# Fitting a nanobody to a Bacteroidota peroxiredoxin

The surface this nanobody covers has two parts. One is a pair of strands and their connecting loop, where phenylalanines and a methionine lie among positively charged side chains. The other is a loop running into the start of a helix. Both belong to a thioredoxin-dependent peroxiredoxin from Bacteroidota.

Target sequence: MNTLKKGDKAPDFKVNDQDGNSINSEDYKGKKWIVFFYPKASTPGCTAEACNLRDNYEELQKQGYELVGVSADSEKRQKNFKEKYKLPFPLLADENKEVINAFGVWGPKKFMGREFDGIHRTTFVIDETGTIVRVIDKVKTKDHAAQILD

Starting nanobody (VHH): EVQLVESGGGLVQPGGSLRLSCAASGFDFEDINMGWFRQAPGQEREFVALILAYTGSTDYSDSARGRFTISRDNAKNTVYLQMNSLKPEDTGVYFCAARSADVTGTSGKYLYWGQGTQVTVSS

This is the structural model for those sequences.
Amino acid sequence: MNTLKKGDKAPDFKVNDQDGNSINSEDYKGKKWIVFFYPKASTPGCTAEACNLRDNYEELQKQGYELVGVSADSEKRQKNFKEKYKLPFPLLADENKEVINAFGVWGPKKFMGREFDGIHRTTFVIDETGTIVRVIDKVKTKDHAAQILD
Amino acid sequence: EVQLVESGGGLVQPGGSLRLSCAASGFDFEDINMGWFRQAPGQEREFVALILAYTGSTDYSDSARGRFTISRDNAKNTVYLQMNSLKPEDTGVYFCAARSADVTGTSGKYLYWGQGTQVTVSS
């Protein structure tokens, strides 16, 4: 698994959000932004992470951050997730794993001594030049905003 | 309050079939990797089959491949093991096992077990 690291450029992408709106990575140039990858919409860990970011959204915005969530869920599942938990940021429906693979967060996981591929929960902090300045790969789902603001 | 309740075990003749069920509660079932283990008398518990959350990918032990099929019904919070062409060596207690597919935090580290259901294959 070749996860992007501090100093790498954020990859270009164009993927729909939960409402079918095309989200182009070019629109974030000149802005600080956070891309957080989660395994599956509406699951306990993903909900905890997204809700923590929601509850701290005002402070993240004060620090100049735009937020984008990404998983391989459909637009419908992302929309249900966003609406149910009143999430104030877009959720990308990356069903083809274009963004997931570009950031290198698709890779092996283990269960019962067997390996299988999946999304590794990872957050990237990206500066105004499009450069990754921080990678958080040990996400504390109930305290994730604090990790970002640290 | 995680609970796994197996059912469907019993006595069957060689060559017969059984379908085991495992009803899961206390989870968000869509987030759970599920599997089956078995234990014969005097033996260690051995892997039989697994099915992953999200992708639904499956894997089997060599002894189960081709004869057993694991499946899941997310609407019923239930995982199944269809066992065909049963042999006396399949005799044992079959346990359902589950773990959160989320690898972060502490919730993804603990494997939960059911109570087991007896399968006896005897002529």

Every structure and outcome here reflects a computed view of the interface, not a laboratory measurement. Numbering runs sequentially along each chain, with no antibody scheme applied. Residues belong to the binder unless marked as the target's, and each variant is compared with its parent sequence, the best design so far.

## 1. D31Y+M34W+R99S

Should we consider D31Y+M34W+R99S a downgrade from the starting design? Yes, it is a predicted downgrade. In the parent's CDR1, D31 rests against target P44 and M34 grazes target F111. In CDR3, R99 lies against that same ring and hydrogen-bonds to the backbone of target K110.

Serine is probably too short to do the arginine's work, but the variant cannot be placed reliably, and any of the three substitutions could contribute. The starting design remains the parent.

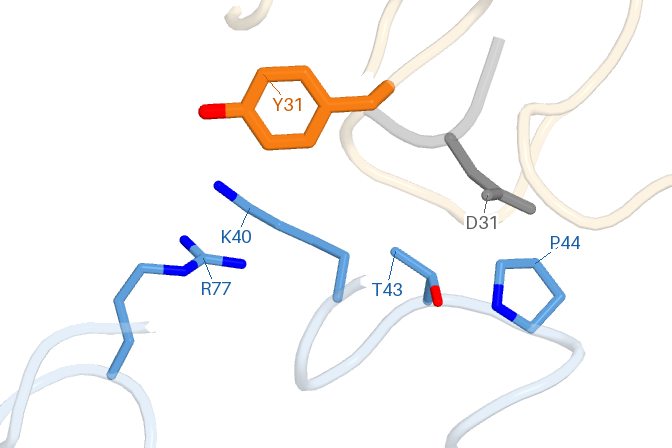
D31Y is laid onto the earlier pose near target K40, T43 and P44, with the old side chain gray, the new one orange and target residues blue. Throughout, dashed lines are the polar contacts of just the one model drawn; the text counts only contacts that most of the models share.

## 2. G35R

Tighter or looser binding after G35R? Much looser, by prediction. G35, in CDR1, only brushes target F111. Glycine has no side chain, so a long, charged arginine may simply find no room here. No dependable binding arrangement emerges, and the substitution is dropped.

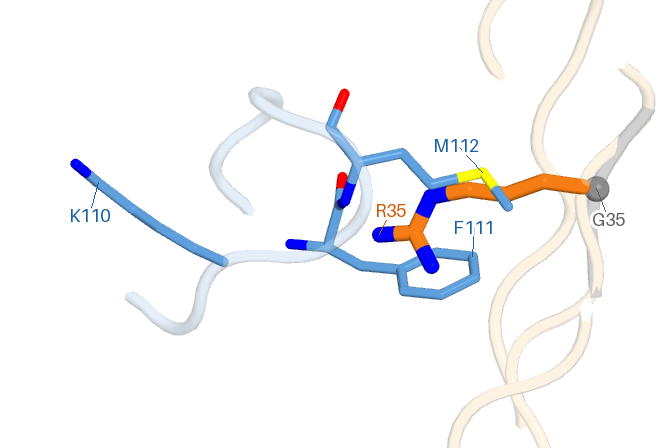
G35R is laid onto the earlier pose beside target K110, F111 and M112.

## 3. D31E+M34R+S57N

Does D31E+M34R+S57N gain affinity? No, it reduces predicted affinity. The parent's D31 meets target P44, while M34 and CDR2's S57 lightly touch target F111 and F116, respectively. Position 34 usually points into a nanobody's core, where a charge would be costly, but the variant's placement is too uncertain to confirm that explanation.

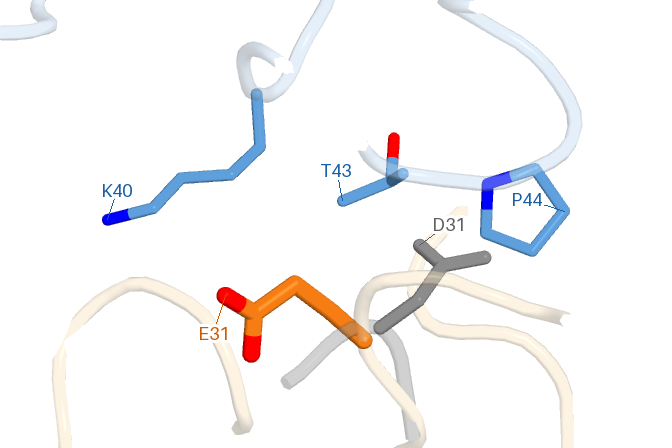
D31E is overlaid on the earlier pose near target K40, T43 and P44.

## 4. N33W+Y54D+D102W

Is N33W+Y54D+D102W a step down from the parent sequence? Yes, a step down is predicted. In the parent, CDR1's N33 sits against target F111, CDR2's Y54 covers target P39, K40 and T43, and CDR3's D102 forms a salt bridge with target R121.

The variant adds bulk at the first site, removes a ring at the second and erases a charge at the third. Any of these could explain why it finds no settled position.

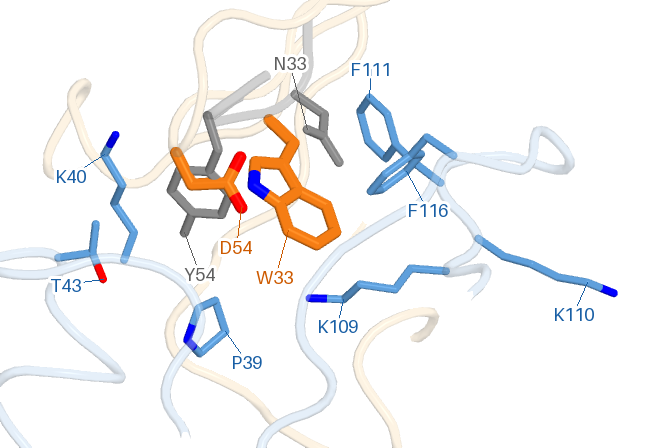
Y54D and N33W appear with target P39, K40, T43 and F111.

## 5. D31Q

Does D31Q tighten or loosen binding? It is expected to loosen it. The aspartate beside target P44 becomes a longer, neutral amide, and the modelled complex turns uncertain. This single substitution suggests that aspartate's short reach, its charge or both suit the start of the target helix.

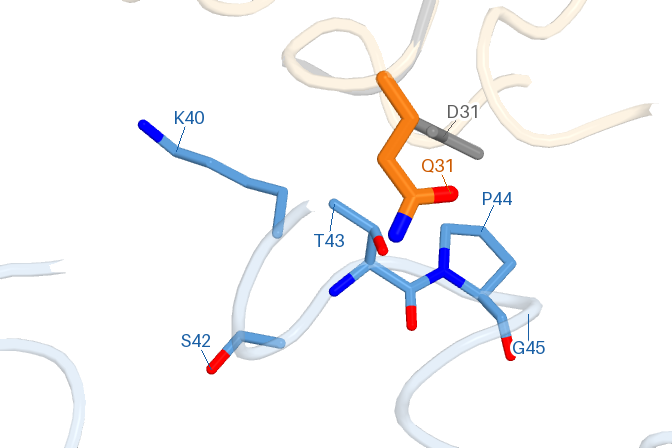
D31Q is laid onto the earlier pose near target T43, P44 and G45.

## 6. D31Y

Is D31Y alone a gain-of-affinity substitution? No, computed affinity falls. Aromatic rings often stack well on proline, yet replacing the aspartate next to target P44 leaves no trustworthy docking. D31Y is thus enough to cause a drop like that of variant 1, though this does not clear M34W or R99S.

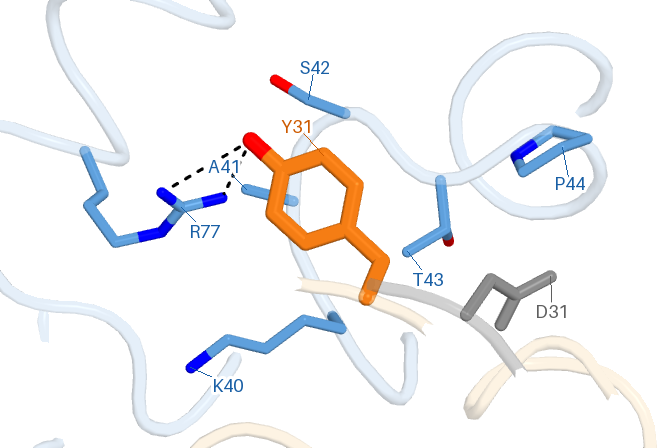
D31Y appears with target K40, T43, P44 and R77.

## 7. T104V+T106D

Should T104V+T106D count as a downgrade? No, it is a large predicted upgrade. In the parent's CDR3, T104 leans on target R121 and T106 has no lasting contact. Now V104 lies against target H120 and shares a backbone-to-backbone hydrogen bond with target K110. D106 meets target K110 and F111 and hydrogen-bonds to the backbone of target M112 and G113. Elsewhere, A101 gains a backbone hydrogen bond to target K109, while L52 loses touch with target F111.

Aspartate readily accepts hydrogen bonds from backbone NH groups in turns, and valine favors an extended chain, so the pair may align CDR3 with the target strand. Both substitutions enter the parent sequence.

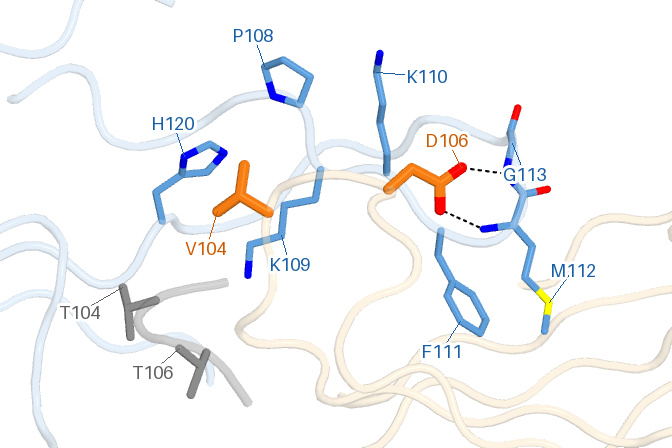
T104V and T106D appear near target K110, F111, M112, G113 and H120, with the old binder laid onto the new pose.

## 8. N33M

Tighter or looser after N33M? Far looser, the prediction says. N33 contacts target F111, and with methionine there the binder has no convincing placement. A hydrophobic neighbor might seem ideal for phenylalanine, but this spot may need asparagine's compact shape or polar group.

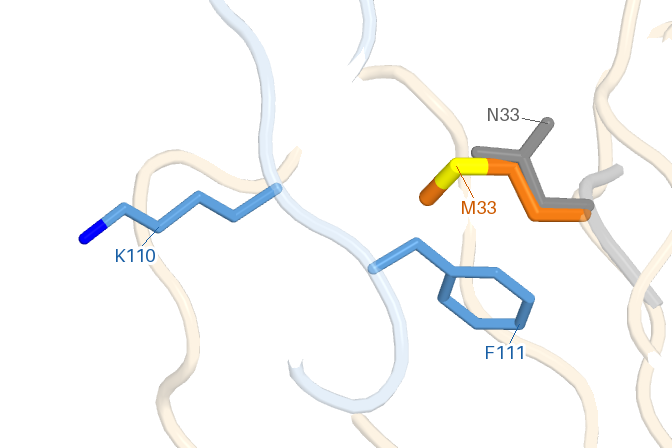
N33M is overlaid on the earlier pose beside target K110 and F111.

## 9. L50G+D102M+V104Q

Does L50G+D102M+V104Q improve affinity? No, predicted affinity drops sharply. In the parent, CDR2's L50 nestles among target F111, M112, R114 and F116. D102 pairs with target R121, and V104 engages target K110 and H120. The variant's position is unresolved, plausibly because it removes a central hydrophobic side chain and a salt bridge together. Glutamine's share is unknown.

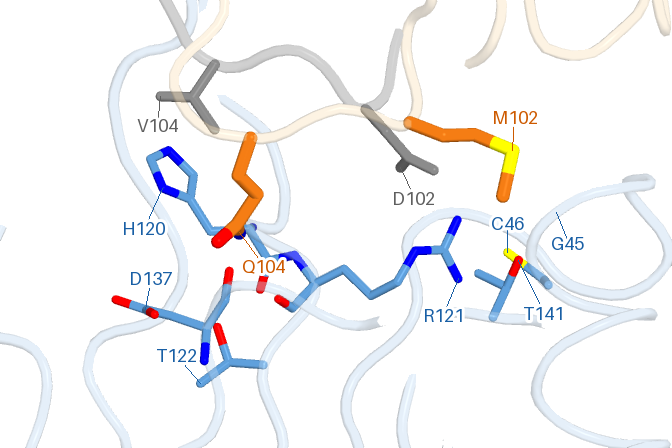
V104Q and D102M are laid onto the earlier pose near target H120 and R121.

## 10. D28M+N33H+A101G

Is D28M+N33H+A101G a downgrade from the parent sequence? Yes, a large one in the prediction. Beforehand, CDR1's D28 touches target P44, N33 touches target F111, and the A101 backbone bonds to target K109. Afterward, no contacts can be assigned with confidence. Enlarging N33 again accompanies a loss, although removing the D28 charge or making CDR3 more flexible could also matter.

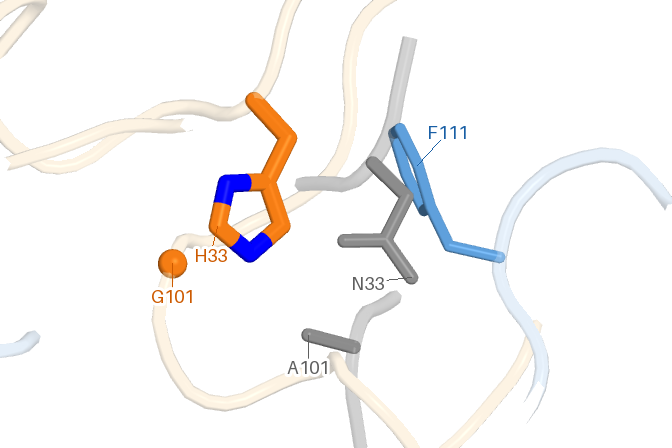
N33H and A101G appear with target F111.

## 11. A101T+D102Y

Does A101T+D102Y bind more tightly or more loosely? Much more loosely, as modelled. The parent uses these CDR3 positions for a backbone hydrogen bond to target K109 and a salt bridge to target R121. Tyrosine cannot supply the charge, and branched threonine may distort the loop. Both are inferences, since the variant lacks a reliable fit.

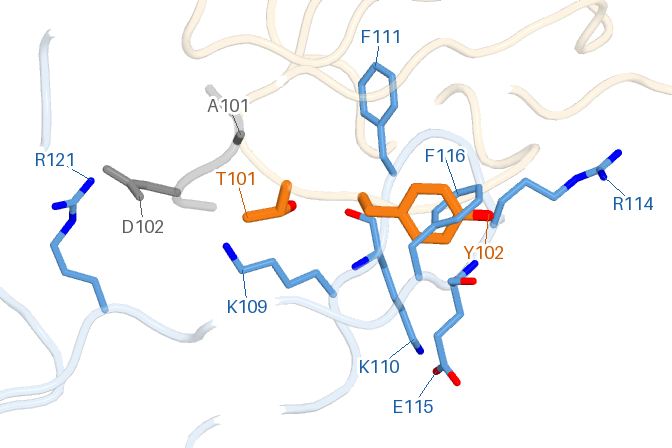
A101T and D102Y are laid onto the earlier pose near target K109, F116 and R121.

## 12. D28E+G108D+L111V

Is there an affinity gain from D28E+G108D+L111V? No, a large loss is predicted. E28 keeps the contact with target P44. In CDR3, position 108 still has no steady partner, and position 111 trades a faint touch on target F111 for one on target M112.

The more telling change may lie elsewhere: V104 loses its backbone hydrogen bond with target K110. The substitutions may shift CDR3, though we cannot say which is responsible.

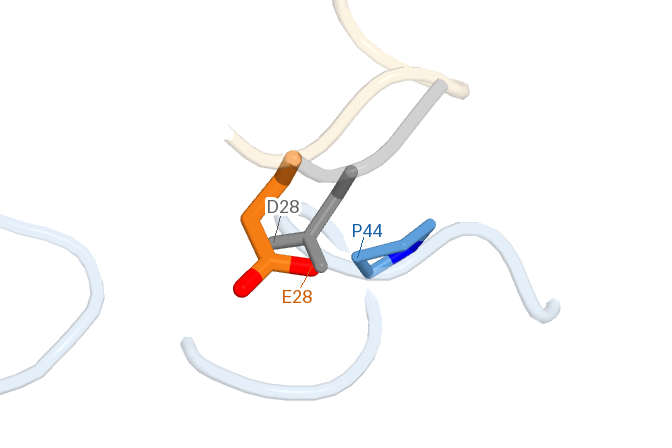
D28E appears beside target P44.

## 13. D106G

Should we call D106G a downgrade? Yes, it is computed to be one. D106 contacts target K110 and F111 and bonds to the backbone of target M112 and G113, whereas glycine merely skims target K110. A gained contact between D59 and target R114 evidently does not compensate. The aspartate side chain appears to contribute in its own right, and it stays.

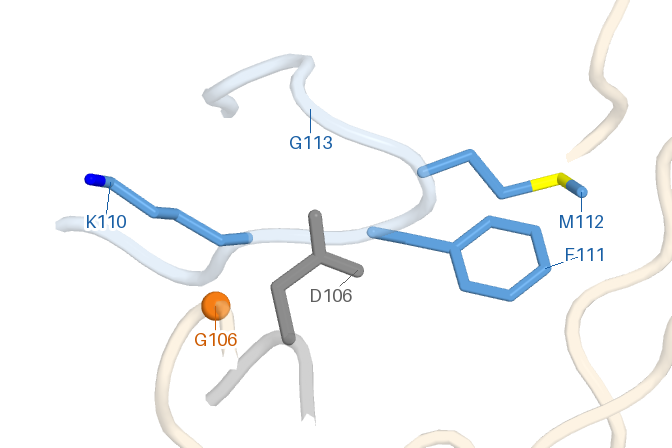
D106G appears with target K110, F111, M112 and G113.

## 14. S57R

Tighter or looser binding after S57R? Tighter, by prediction. In this parent, CDR2's S57 makes no persistent contact, but arginine reaches target F116, and D59 also settles against target R114. Arginine's long chain and flat, charged tip suit an aromatic partner, which may explain the gain despite the target's nearby positive charges. S57R joins the parent sequence.

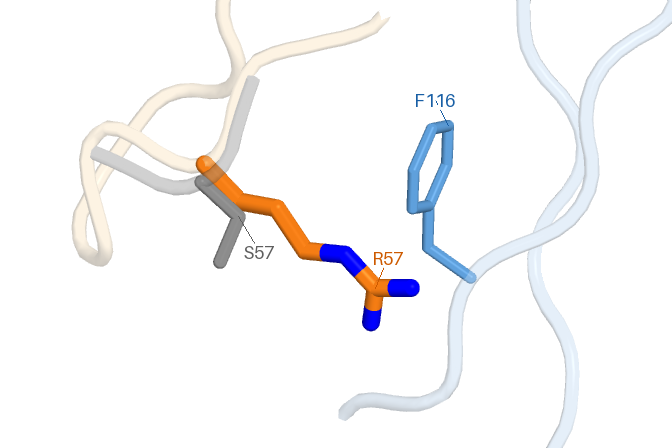
S57R appears beside target F116.

## 15. G108A+L111F

Does G108A+L111F raise affinity? No, predicted affinity is essentially unchanged. Position 108 still makes no stable contact. The binder's new F111 presses against target F111 and M112, which leucine only brushes, and L52 regains target F111. These added contacts do not explain the flat outcome, and the parent is kept.

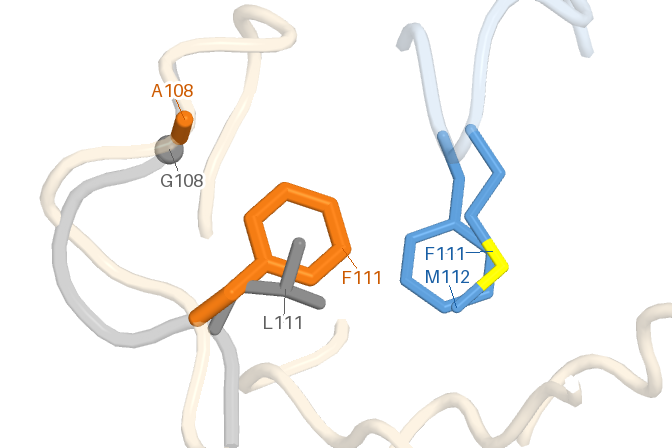
Binder substitutions L111F and G108A appear with target F111 and M112.

## 16. L52F+R99A+L111W

Is L52F+R99A+L111W a step down? Yes, a steep predicted one. In the parent, CDR2's L52 rests on target F116, R99 engages target K110 and F111, and L111 grazes target F111 and M112. Two larger rings may crowd this patch, while alanine gives up arginine's reach and hydrogen bonding. No clear binding geometry remains to separate these possibilities.

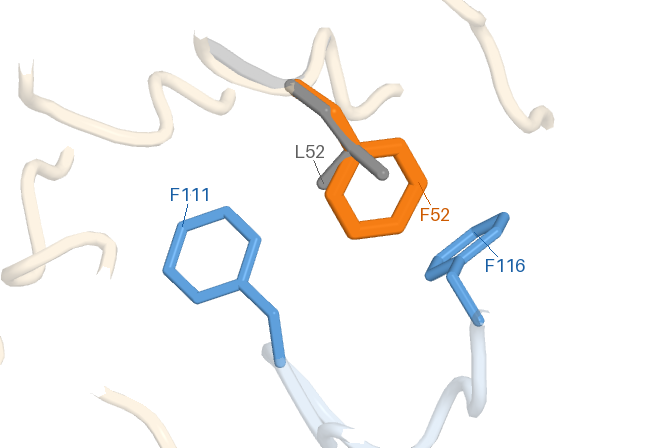
L52F is overlaid on the earlier pose near target F111 and F116.

## 17. R99K+V104M

Does R99K+V104M tighten or loosen the hold? It is predicted to loosen it greatly. In the parent, R99 and V104 both bond to the backbone of target K110, while touching target F111 and H120, respectively. Lysine keeps the charge but lacks arginine's forked hydrogen-bonding tip, and methionine lacks valine's compact branching. Either could account for the poorly defined complex.

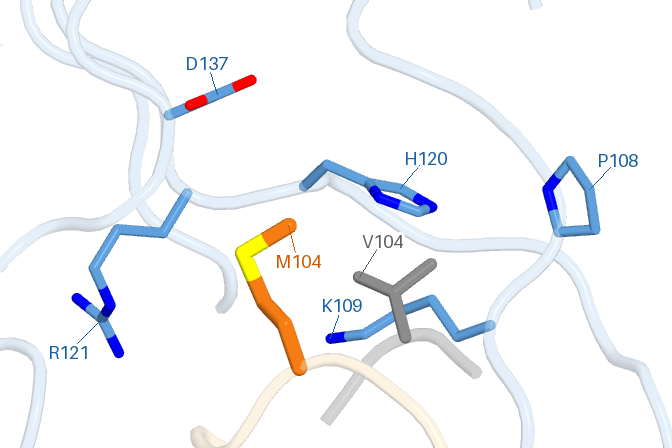
V104M appears with target P108, K109, H120 and R121.

## 18. M34V+Y110D+L111F

Is M34V+Y110D+L111F a gain-of-affinity combination? Yes, predicted affinity improves. V34 brushes target F111 as methionine does, and CDR3 position 110 has no steady contact before or after. The binder's F111 makes fuller contact than leucine with target F111 and M112, and L52 returns to target F111.

Variant 15 gains the same contacts without benefit, so they do not explain this result on their own. All three substitutions are carried forward.

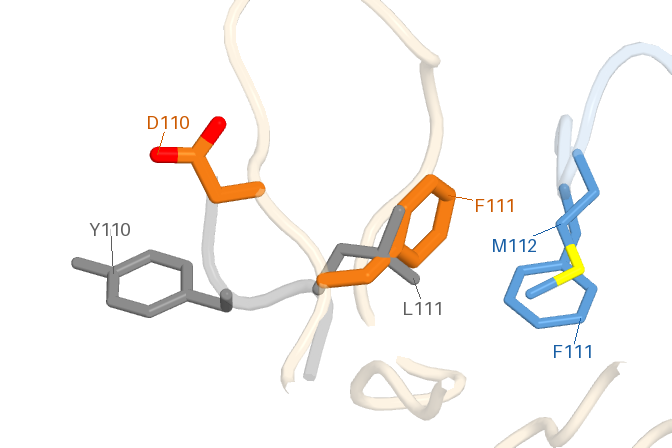
Binder substitutions L111F and Y110D appear with target F111 and M112.

## What this target wants from a binder

The best design overall carries M34V+S57R+T104V+T106D+Y110D+L111F. Its interface is modelled with confidence, and it is predicted to bind far better than the start.

Final sequence: EVQLVESGGGLVQPGGSLRLSCAASGFDFEDINVGWFRQAPGQEREFVALILAYTGRTDYSDSARGRFTISRDNAKNTVYLQMNSLKPEDTGVYFCAARSADVVGDSGKDFYWGQGTQVTVSS

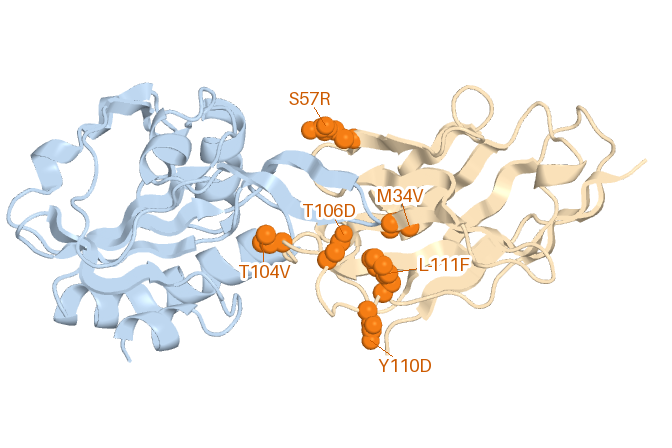
The whole final complex shows the target in pale blue and the binder in pale orange, with side chains that differ from the start as orange spheres.

The predictions favor a CDR3 that hydrogen-bonds along target K109 and K110 through R99 and the backbones of A101 and V104. They also favor aspartate at 106, although its bonds to target M112 and G113 are not evident in the final model. Every variant that replaces D102, the partner of target R121, fares worse, though none changes it alone.

Around target F111, M112 and F116, the favored design combines hydrophobic F37, F47, L50 and L52 with a compact N33 and a long R57. Phenylalanine at binder position 111 is accommodated, but has no demonstrated benefit by itself. On the other patch, Y54 covers target P39, K40 and T43, and a short, acidic D31 is preferred beside target P44.

The predictions argue against arginine at 35, larger side chains at 31 or 33, and combinations that replace R99 or disturb the backbone pairing of V104 with target K110.